Interface mutations in an antibody Fv against the S4 domain of YtzG

The target was the S4 RNA-binding domain of YtzG, an uncharacterized RNA pseudouridine synthase from Bacillus subtilis: MRLDKLLANSGYGSRKEVKAVVKAGAVMIDGKPAKDVKEHVDPDTQEVTVYGEPVDYREFIYLMM

The starting Fv, numbered sequentially along each chain, was: VH: QVQLVQSGAEVKKPGASVKVSCKAFGYTVTRRGMHWVRQAPGQGLEWVGWISFNLGLTNYAQKFQGRVTMTRDTSISTAYMELSRLRSDDTAVYYCARLNPPRAAFDIWGQGTMVTVSS VL: DIQMTQSPSSVSASVGDRVTIACRASESIDILLNWYQQRPGKAPQLLIYAADRLQSGVPSRFSGSGSGTDFTLTINSLQPEDFATYYCQQLWSSPATFGGGTKLEIK

Predicted complex (target, then binder):
């Protein structure tokens, strides 16, 4: 799924706020700064963090357990 | 409901160390990191550093590198900040603060711990 | 490090007044600018995040604006509880940095 959609659907505010956080370099995918809000991520196999904090996938995590 | 409760005030001599605790209530700590911010008497706010509860990763402001150690104990929802080789200009109130990643802001603060360093 | 400059450093105002506080970043921080209120002897409290978003429970008389380097906090119709020190703070880059503060005093 697209990174901006994942973050917005995980409670990270508006798409403008998500863009700012990604542009700041605060979003990591598997420990590397995300390059683009449109970048594809797989939340089941890749770790996404914002300011070093894991993105809350409670809906996905619950369903996968 | 959500709150951060810090350990009590401390008086130390120069050269000593201090360890301040910050216990979290009302949320799951493994999804949030803990930041530390200090304020000298009559002065502004100064970021000290950060620790993740999940991974134990740390990041310290350059001026504190080599003197600060941040740790946590997830089982009791508590973060710690230890500052060593204290000097008089370390006299300050030390706050723990929770980062809200969606808001990119410190949304919950502890009550503060006064650390006084004097001869 | 990004330096945050607040002005004025202090302001005297009366209940019912409108007050504007400025914050300037030394480089662009996009919208990643927060405002905190600190009452005497208390911990800071979040007022505004993402430049213009009101934190839960904050009265609507508070508003924020700006992007890039220049930001403003506005307080409409001051109340007695608003006499405090206000700090801006950026989270664009590490380390997080705060403005020097603006003390709002009763006239």
């Amino acid at each position: 799924m697209r990174l901006d959609k994942l973050l917005a659907n995980s409670g990270y505010g508006s798409r403008k706020e998500v863009k700012a956080v990604v542009k700041a370099g605060a979003v990591m995918i598997d420990g590397k700064p995300a390059k683009d809000v449109k970048e594809h991520v797989d939340p089941d196999t890749q770790e996404v963090t914002v300011y070093g904090e894991p993105v809350d996938y409670r809906e996905f995590i619950y369903l996968m357990m | 409901q959500v709150q951060l409760v810090q350990s009590g005030a401390e008086v130390k001599k120069p050269g000593a160390s201090v360890k301040v605790s910050c216990k979290a209530f009302g949320y799951t700590v493994t999804r949030r990191g803990m930041h530390w911010v200090r304020q000298a008497p009559g002065q502004g706010l100064e970021w000290v550093g950060w620790i993740s509860f999940n991974l134990g990763l740390t990041n310290y402001a350059q001026k504190f590198q080599g003197r600060v150690t941040m740790t946590r104990d997830t089982s009791i929802s508590t973060a710690y900040m230890e500052l060593s080789r204290l000097r008089s200009d370390d006299t300050a109130v030390y706050y723990c603060a929770r980062l809200n990643p969606p808001r990119a802001a410190f949304d919950i603060w502890g009550q503060g711990t006064m650390v006084t360093v004097s001869s | 490090d990004i330096q945050m400059t607040q002005s004025p450093s202090s302001v005297s105002a009366s209940v019912g007044d409108r007050v504007t506080i400025a914050c300037r970043a030394s480089e662009s921080i996009d919208i990643l600018l927060n405002w905190y209120q600190q009452r005497p002897g208390k911990a800071p409290q979040l007022l505004i995040y993402a430049a213009d978003r009101l934190q839960s429970g904050v009265p609507s008389r508070f508003s924020g604006s700006g992007s890039g380097t220049d930001f403003t906090l506005t307080i409409n119709s001051l109340q007695p509880e608003d006499f405090a020190t206000y700090y801006c703070q950026q989270l664009w880059s590490s380390p997080a940095t705060f403005g020097g503060g603006t003390k709002l005093e009763i006239k």

The site had two parts. The light chain lay against a target helix bearing Lys16, Glu17, Ala20, Val21, Lys23 and Ala24. The heavy chain covered mostly loops, around target Tyr12 and from Val50 to Asp56, and both chains touched target Tyr51. All structures and effects on binding described here were computed, and none was measured. Each trial was built on the best design so far, the incumbent, and compared with it.

In trial 1, heavy-chain R31W/light-chain R53K was predicted to bind far worse than the start. Both arginines had formed salt bridges, heavy-chain Arg31 with target Asp56 and light-chain Arg53 with target Glu17. Tryptophan removes one charge, and lysine keeps the other with less reach. The variant could not be placed reliably on the target, and neither mutation could be singled out.

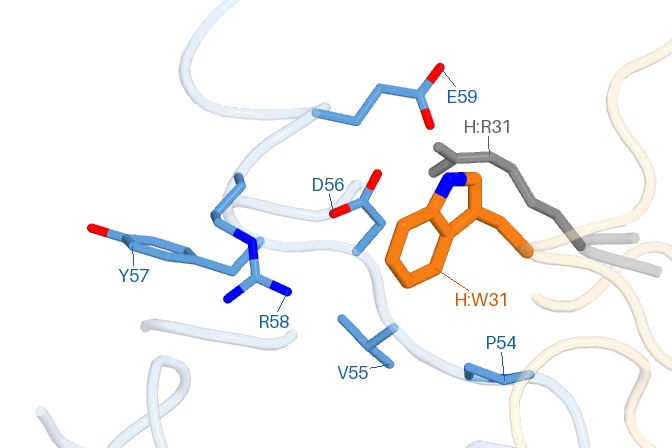
Heavy-chain R31W near target Pro54, Asp56 and Arg58, with the old side chain in gray, the new one in orange and target residues in blue. Here and below, any dashes link polar atoms that lie close in one sampled model; the discussion ignores those that don't recur across predictions.

Trial 2 introduced heavy-chain N54Y/P101S, and predicted affinity increased. In CDR-H2, Asn54 had only grazed target Pro54, whereas the longer tyrosine rested against Pro54 and Glu47 and hydrogen-bonded to the latter. In CDR-H3, Ser101 kept the proline's packing against target Val50 and Glu53 and added hydrogen bonds to Tyr12 and Glu53, which a proline side chain cannot make. Heavy-chain Arg32 also gained a salt bridge to target Glu53. Either mutation or both may have been responsible, and the pair was carried forward.

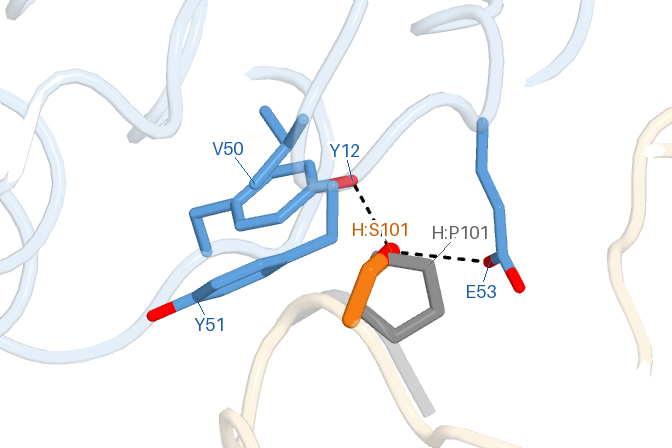
Heavy-chain P101S among target Tyr12, Val50, Tyr51 and Glu53.

With light-chain L32D/W92Y in trial 3, computed binding went down sharply. Leu32 in CDR-L1 had covered target Ala20 and Val21, and Trp92 in CDR-L3 had lain against target Lys23 and Ala24. No dependable complex emerged. A carboxylate facing this nonpolar stretch of helix was a plausible cause, although the smaller aromatic ring may also have mattered.

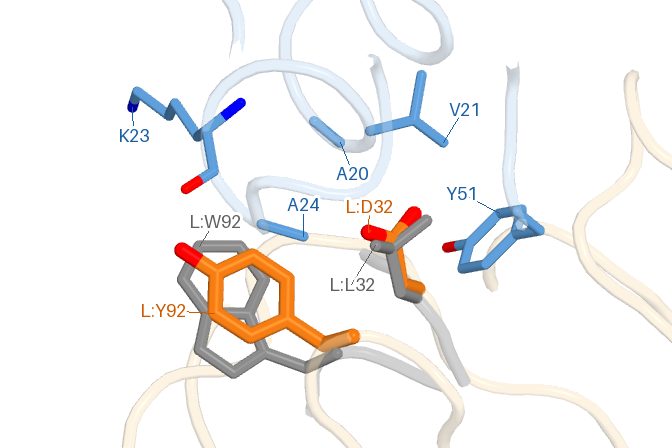
Light-chain L32D/W92Y, overlaid on the earlier design's pose, with target Ala20, Val21, Lys23 and Ala24.

Trial 4, heavy-chain Y54K/light-chain I31T, gave a much poorer predicted binder. It removed the tyrosine that engaged target Glu47 and Pro54, along with the CDR-L1 isoleucine that spanned target Lys16, Glu17 and Ala20. Lysine could in principle pair with Glu47, but the model was too uncertain to show new contacts. Lost packing at either position could explain the result.

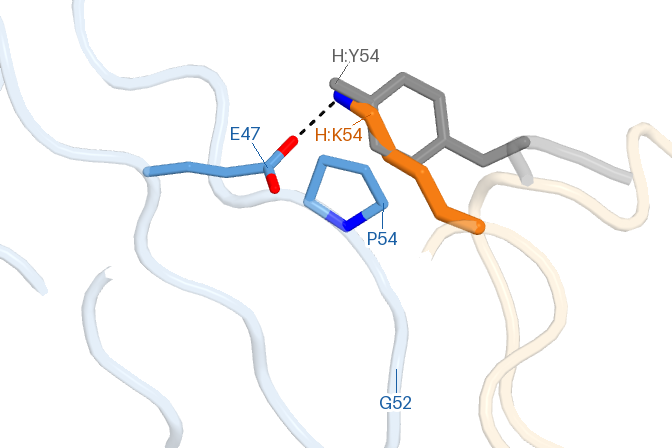
Heavy-chain Y54K beside target Glu47, Gly52 and Pro54.

In trial 5, light-chain L91T alone greatly decreased predicted affinity. Leu91 in CDR-L3 had held target Tyr51 through both packing and a backbone hydrogen bond. The variant's binding geometry was unresolved, but threonine retains the same backbone groups, which suggested that the longer, nonpolar leucine side chain was needed to seat the tyrosine.

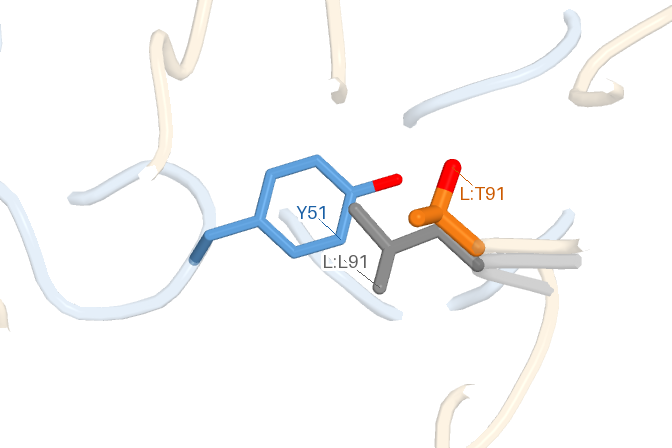
Light-chain L91T next to target Tyr51.

Heavy-chain S101Y/light-chain L32V, in trial 6, was expected to hurt binding severely. The serine had hydrogen-bonded to target Tyr12 and Glu53, in a space where a tyrosine ring might not fit. Valine is still nonpolar but may have fallen short of target Ala20 and Val21. Without a trustworthy model of the complex, both explanations remained tentative.

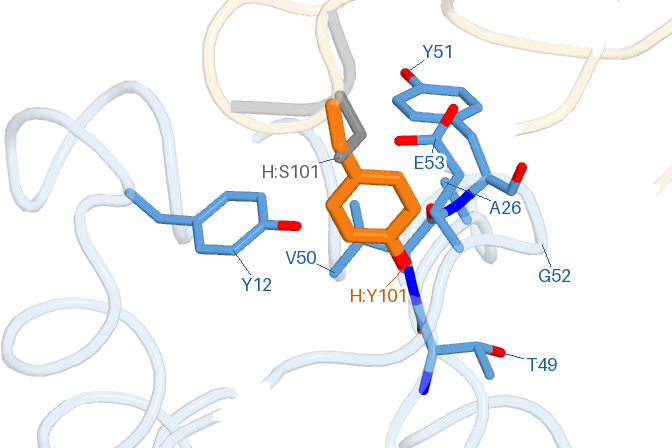
Heavy-chain S101Y, overlaid on the earlier design's pose, with target Tyr12, Val50, Tyr51 and Glu53.

Trial 7 combined heavy-chain R31S/light-chain Y49R, and computed binding went down steeply. The light-chain framework tyrosine had scarcely reached target Glu17, and its replacement formed a salt bridge there. Heavy-chain Ser31, however, gave up the arginine's contact with target Pro54 and salt bridge to Asp56, and merely brushed Glu53. Elsewhere in the heavy chain, Ser52 gained a hydrogen bond to target Glu53, but Arg32 lost its salt bridge to that residue and Ser101 lost its hydrogen bonds to target Tyr12 and Glu53. Disruption of this polar network apparently outweighed the new interactions.

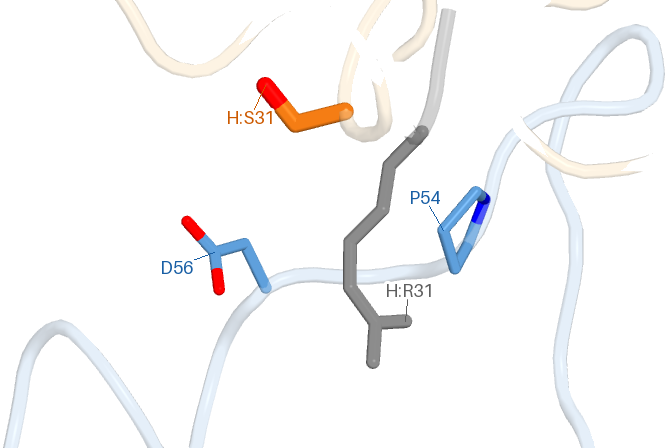
Heavy-chain R31S near target Pro54 and Asp56.

The trial 8 variant, heavy-chain W50V/P102M, was predicted to bind worse. Trp50 in CDR-H2 had rested on target Gly52, and Pro102 in CDR-H3 on target Tyr12. The Fv now sat differently, with the valine against target Glu53 and Pro54 and the methionine against Glu17. One or both of the original rings may have helped to set the incumbent's orientation.

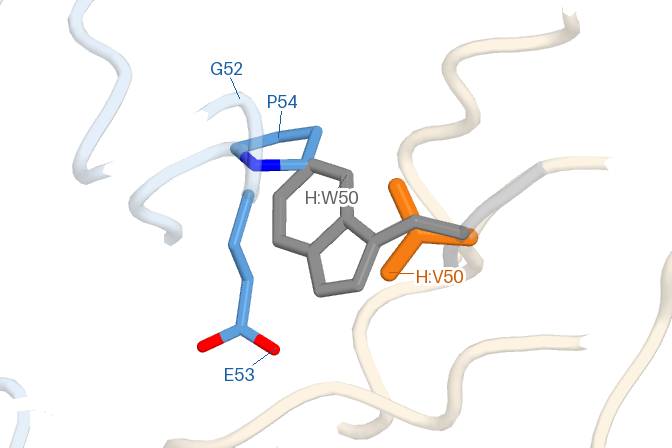
Heavy-chain W50V with target Gly52, Glu53 and Pro54, the old binder overlaid on the new pose.

In trial 9, heavy-chain G33V/A104E produced a large decrease in predicted affinity. Gly33 in CDR-H1 had made a backbone hydrogen bond to target Glu53, and Ala104 in CDR-H3 had sat against target Tyr51. The variant had no well-defined placement. Both mutations added bulk, and the glutamate also brought a charge to a nonpolar contact, but this trial could not separate their effects.

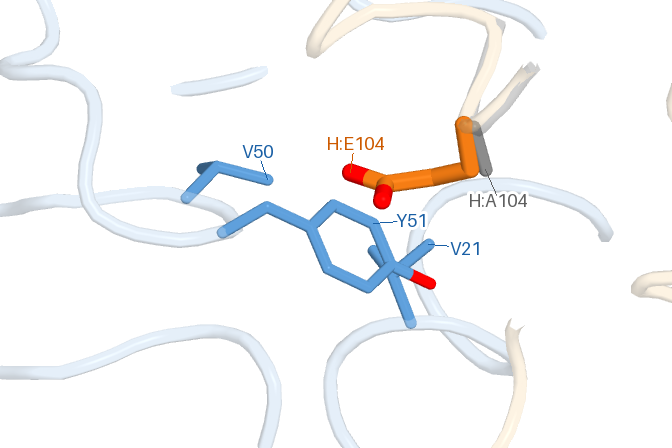
Heavy-chain A104E, overlaid on the earlier design's pose, with target Val21, Val50 and Tyr51.

Heavy-chain S101E, tested alone in trial 10, made a far poorer predicted binder. It replaced a small hydrogen-bonding partner of target Tyr12 and Glu53 with a longer side chain carrying the same charge as Glu53. No reliable contacts could be read, but repulsion and crowding were likely causes. Crowding would also fit the result with tyrosine at this position.

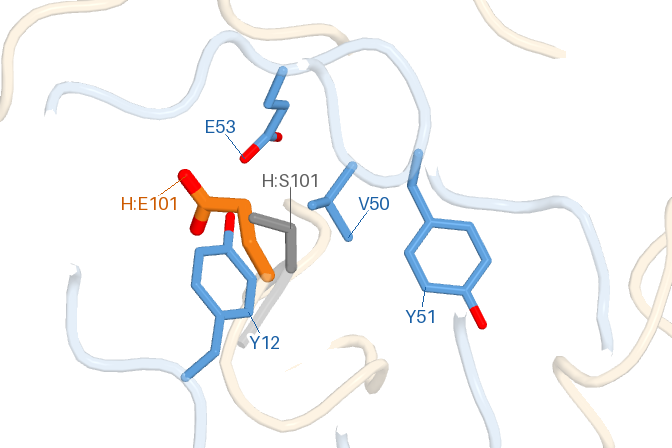
Heavy-chain S101E, overlaid on the earlier design's pose, with target Tyr12, Val50 and Glu53.

Trial 11 tested heavy-chain G33L, and computed binding went up. Leucine kept the backbone hydrogen bond to target Glu53 and added packing against Gly52 and Glu53, presumably filling space that glycine had left empty. The gain came despite other heavy-chain losses: the Arg31 salt bridge to target Asp56, the Trp50 contact with target Gly52 and the Tyr54 contact with target Pro54. G33L joined N54Y/P101S in the incumbent.

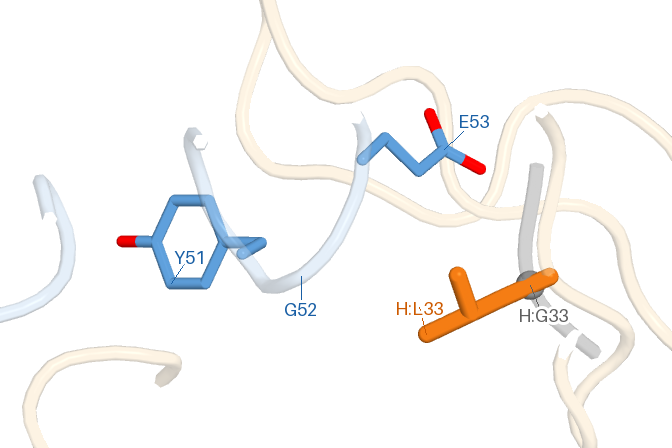
Heavy-chain G33L beside target Tyr51, Gly52 and Glu53.

In trial 12, light-chain D30K was predicted to bind much worse. Asp30 in CDR-L1 had touched target Ala20 and formed a salt bridge with Lys23. Reversing its charge would set two lysines side by side, a likely reason that no convincing complex was obtained.

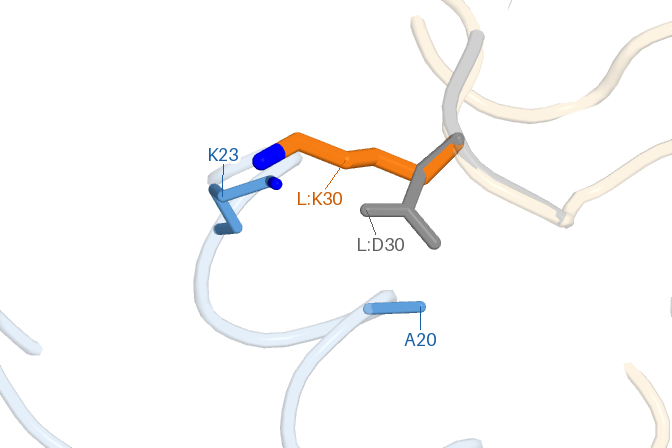
Light-chain D30K, overlaid on the earlier design's pose, with target Ala20 and Lys23.

Trial 13 placed light-chain D30M at the same position, and predicted affinity decreased sharply. Methionine preserved the contact with target Ala20 but could not pair with Lys23. Because a neutral replacement was also costly, repulsion alone was unlikely to explain the previous trial, and the salt bridge itself appeared important.

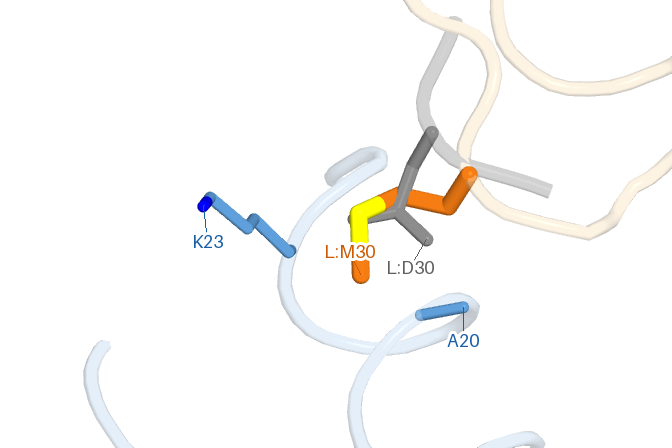
Light-chain D30M next to target Ala20 and Lys23.

In trial 14, heavy-chain L33V/P102F gave a far better predicted binder. Valine retained the leucine's packing against target Gly52 and Glu53 and its backbone hydrogen bond. Phenylalanine covered target Gly11 as well as Tyr12, where the incumbent's proline had met only Tyr12. Heavy-chain Leu99 gained contact with target Glu53, while heavy-chain Ser101 lost its hydrogen bond to target Tyr12. A broad aromatic ring plausibly suits the surface of a glycine and a tyrosine, but neither mutation was tested alone. The tolerance of valine here also pointed to A104E as the likelier problem in trial 9, although the backgrounds differed. This variant became the incumbent.

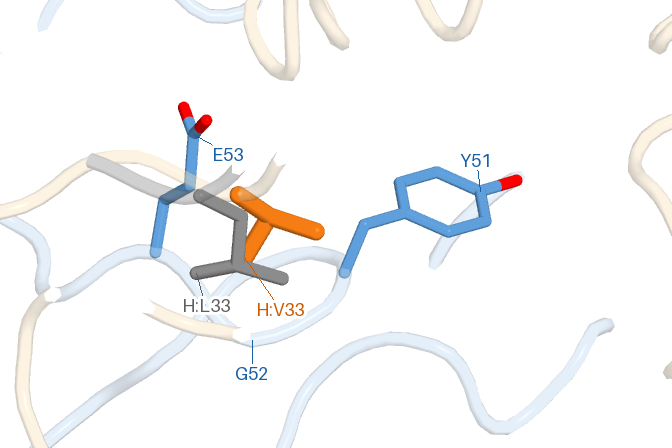
Heavy-chain L33V beside target Tyr51, Gly52 and Glu53.

Heavy-chain R31E/light-chain I31W, in trial 15, was expected to hurt binding greatly. The incumbent's heavy-chain Arg31 lay against target Pro54, and a glutamate there might be repelled by nearby target Glu53 and Asp56. Tryptophan may have been too large for the isoleucine's place against target Lys16, Glu17 and Ala20. The complex was too uncertain to distinguish these possibilities, and neither mutation was kept.

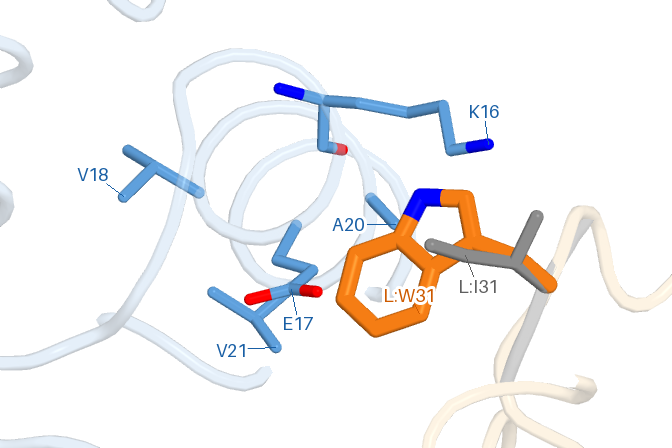
Light-chain I31W, overlaid on the earlier design's pose, with target Lys16, Glu17 and Ala20.

The best design overall came from trial 14 and carried heavy-chain G33V/N54Y/P101S/P102F with an unchanged light chain. Its interface was modelled with confidence, and it was predicted to bind far better than the start. Its sequence was: VH: QVQLVQSGAEVKKPGASVKVSCKAFGYTVTRRVMHWVRQAPGQGLEWVGWISFYLGLTNYAQKFQGRVTMTRDTSISTAYMELSRLRSDDTAVYYCARLNSFRAAFDIWGQGTMVTVSS VL: DIQMTQSPSSVSASVGDRVTIACRASESIDILLNWYQQRPGKAPQLLIYAADRLQSGVPSRFSGSGSGTDFTLTINSLQPEDFATYYCQQLWSSPATFGGGTKLEIK

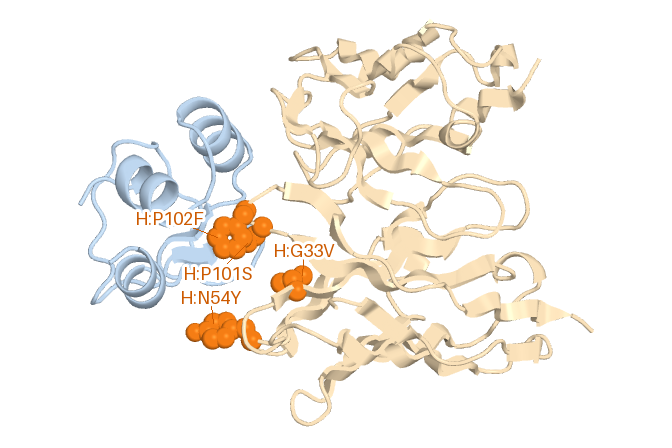
The final complex, with the target in pale blue, the Fv in pale orange and side chains that differ from the start as orange spheres.

Overall, the predictions favored a heavy chain that surrounded target Glu53, using a positive charge at position 32, a small hydrogen-bonding serine at 101, and an aliphatic residue at 33 that added packing while keeping its backbone hydrogen bond. Aromatic residues flanked this center, with heavy-chain Tyr54 on target Glu47 and Pro54 and heavy-chain Phe102 on target Gly11 and Tyr12, although each arrived with a second mutation. Target Tyr51 was best accommodated by nonpolar neighbors: light-chain Leu91 and heavy-chain Leu99 and Ala104.

Along the helix, the predictions favored an acidic residue at light-chain position 30 to pair with target Lys23. The best design also kept hydrophobic light-chain Ile31, Leu32 and Trp92, and light-chain Arg53 opposite target Glu17, all of which were varied only in double mutants. The clearest changes to avoid were removing the charge of light-chain Asp30, replacing light-chain Leu91 with a short polar residue, and placing an acid at heavy-chain position 101. Paired mutations argued less firmly against a bulky ring at heavy-chain 101 or light-chain 31, a charge at heavy-chain 104 or light-chain 32, and the loss of heavy-chain Arg31.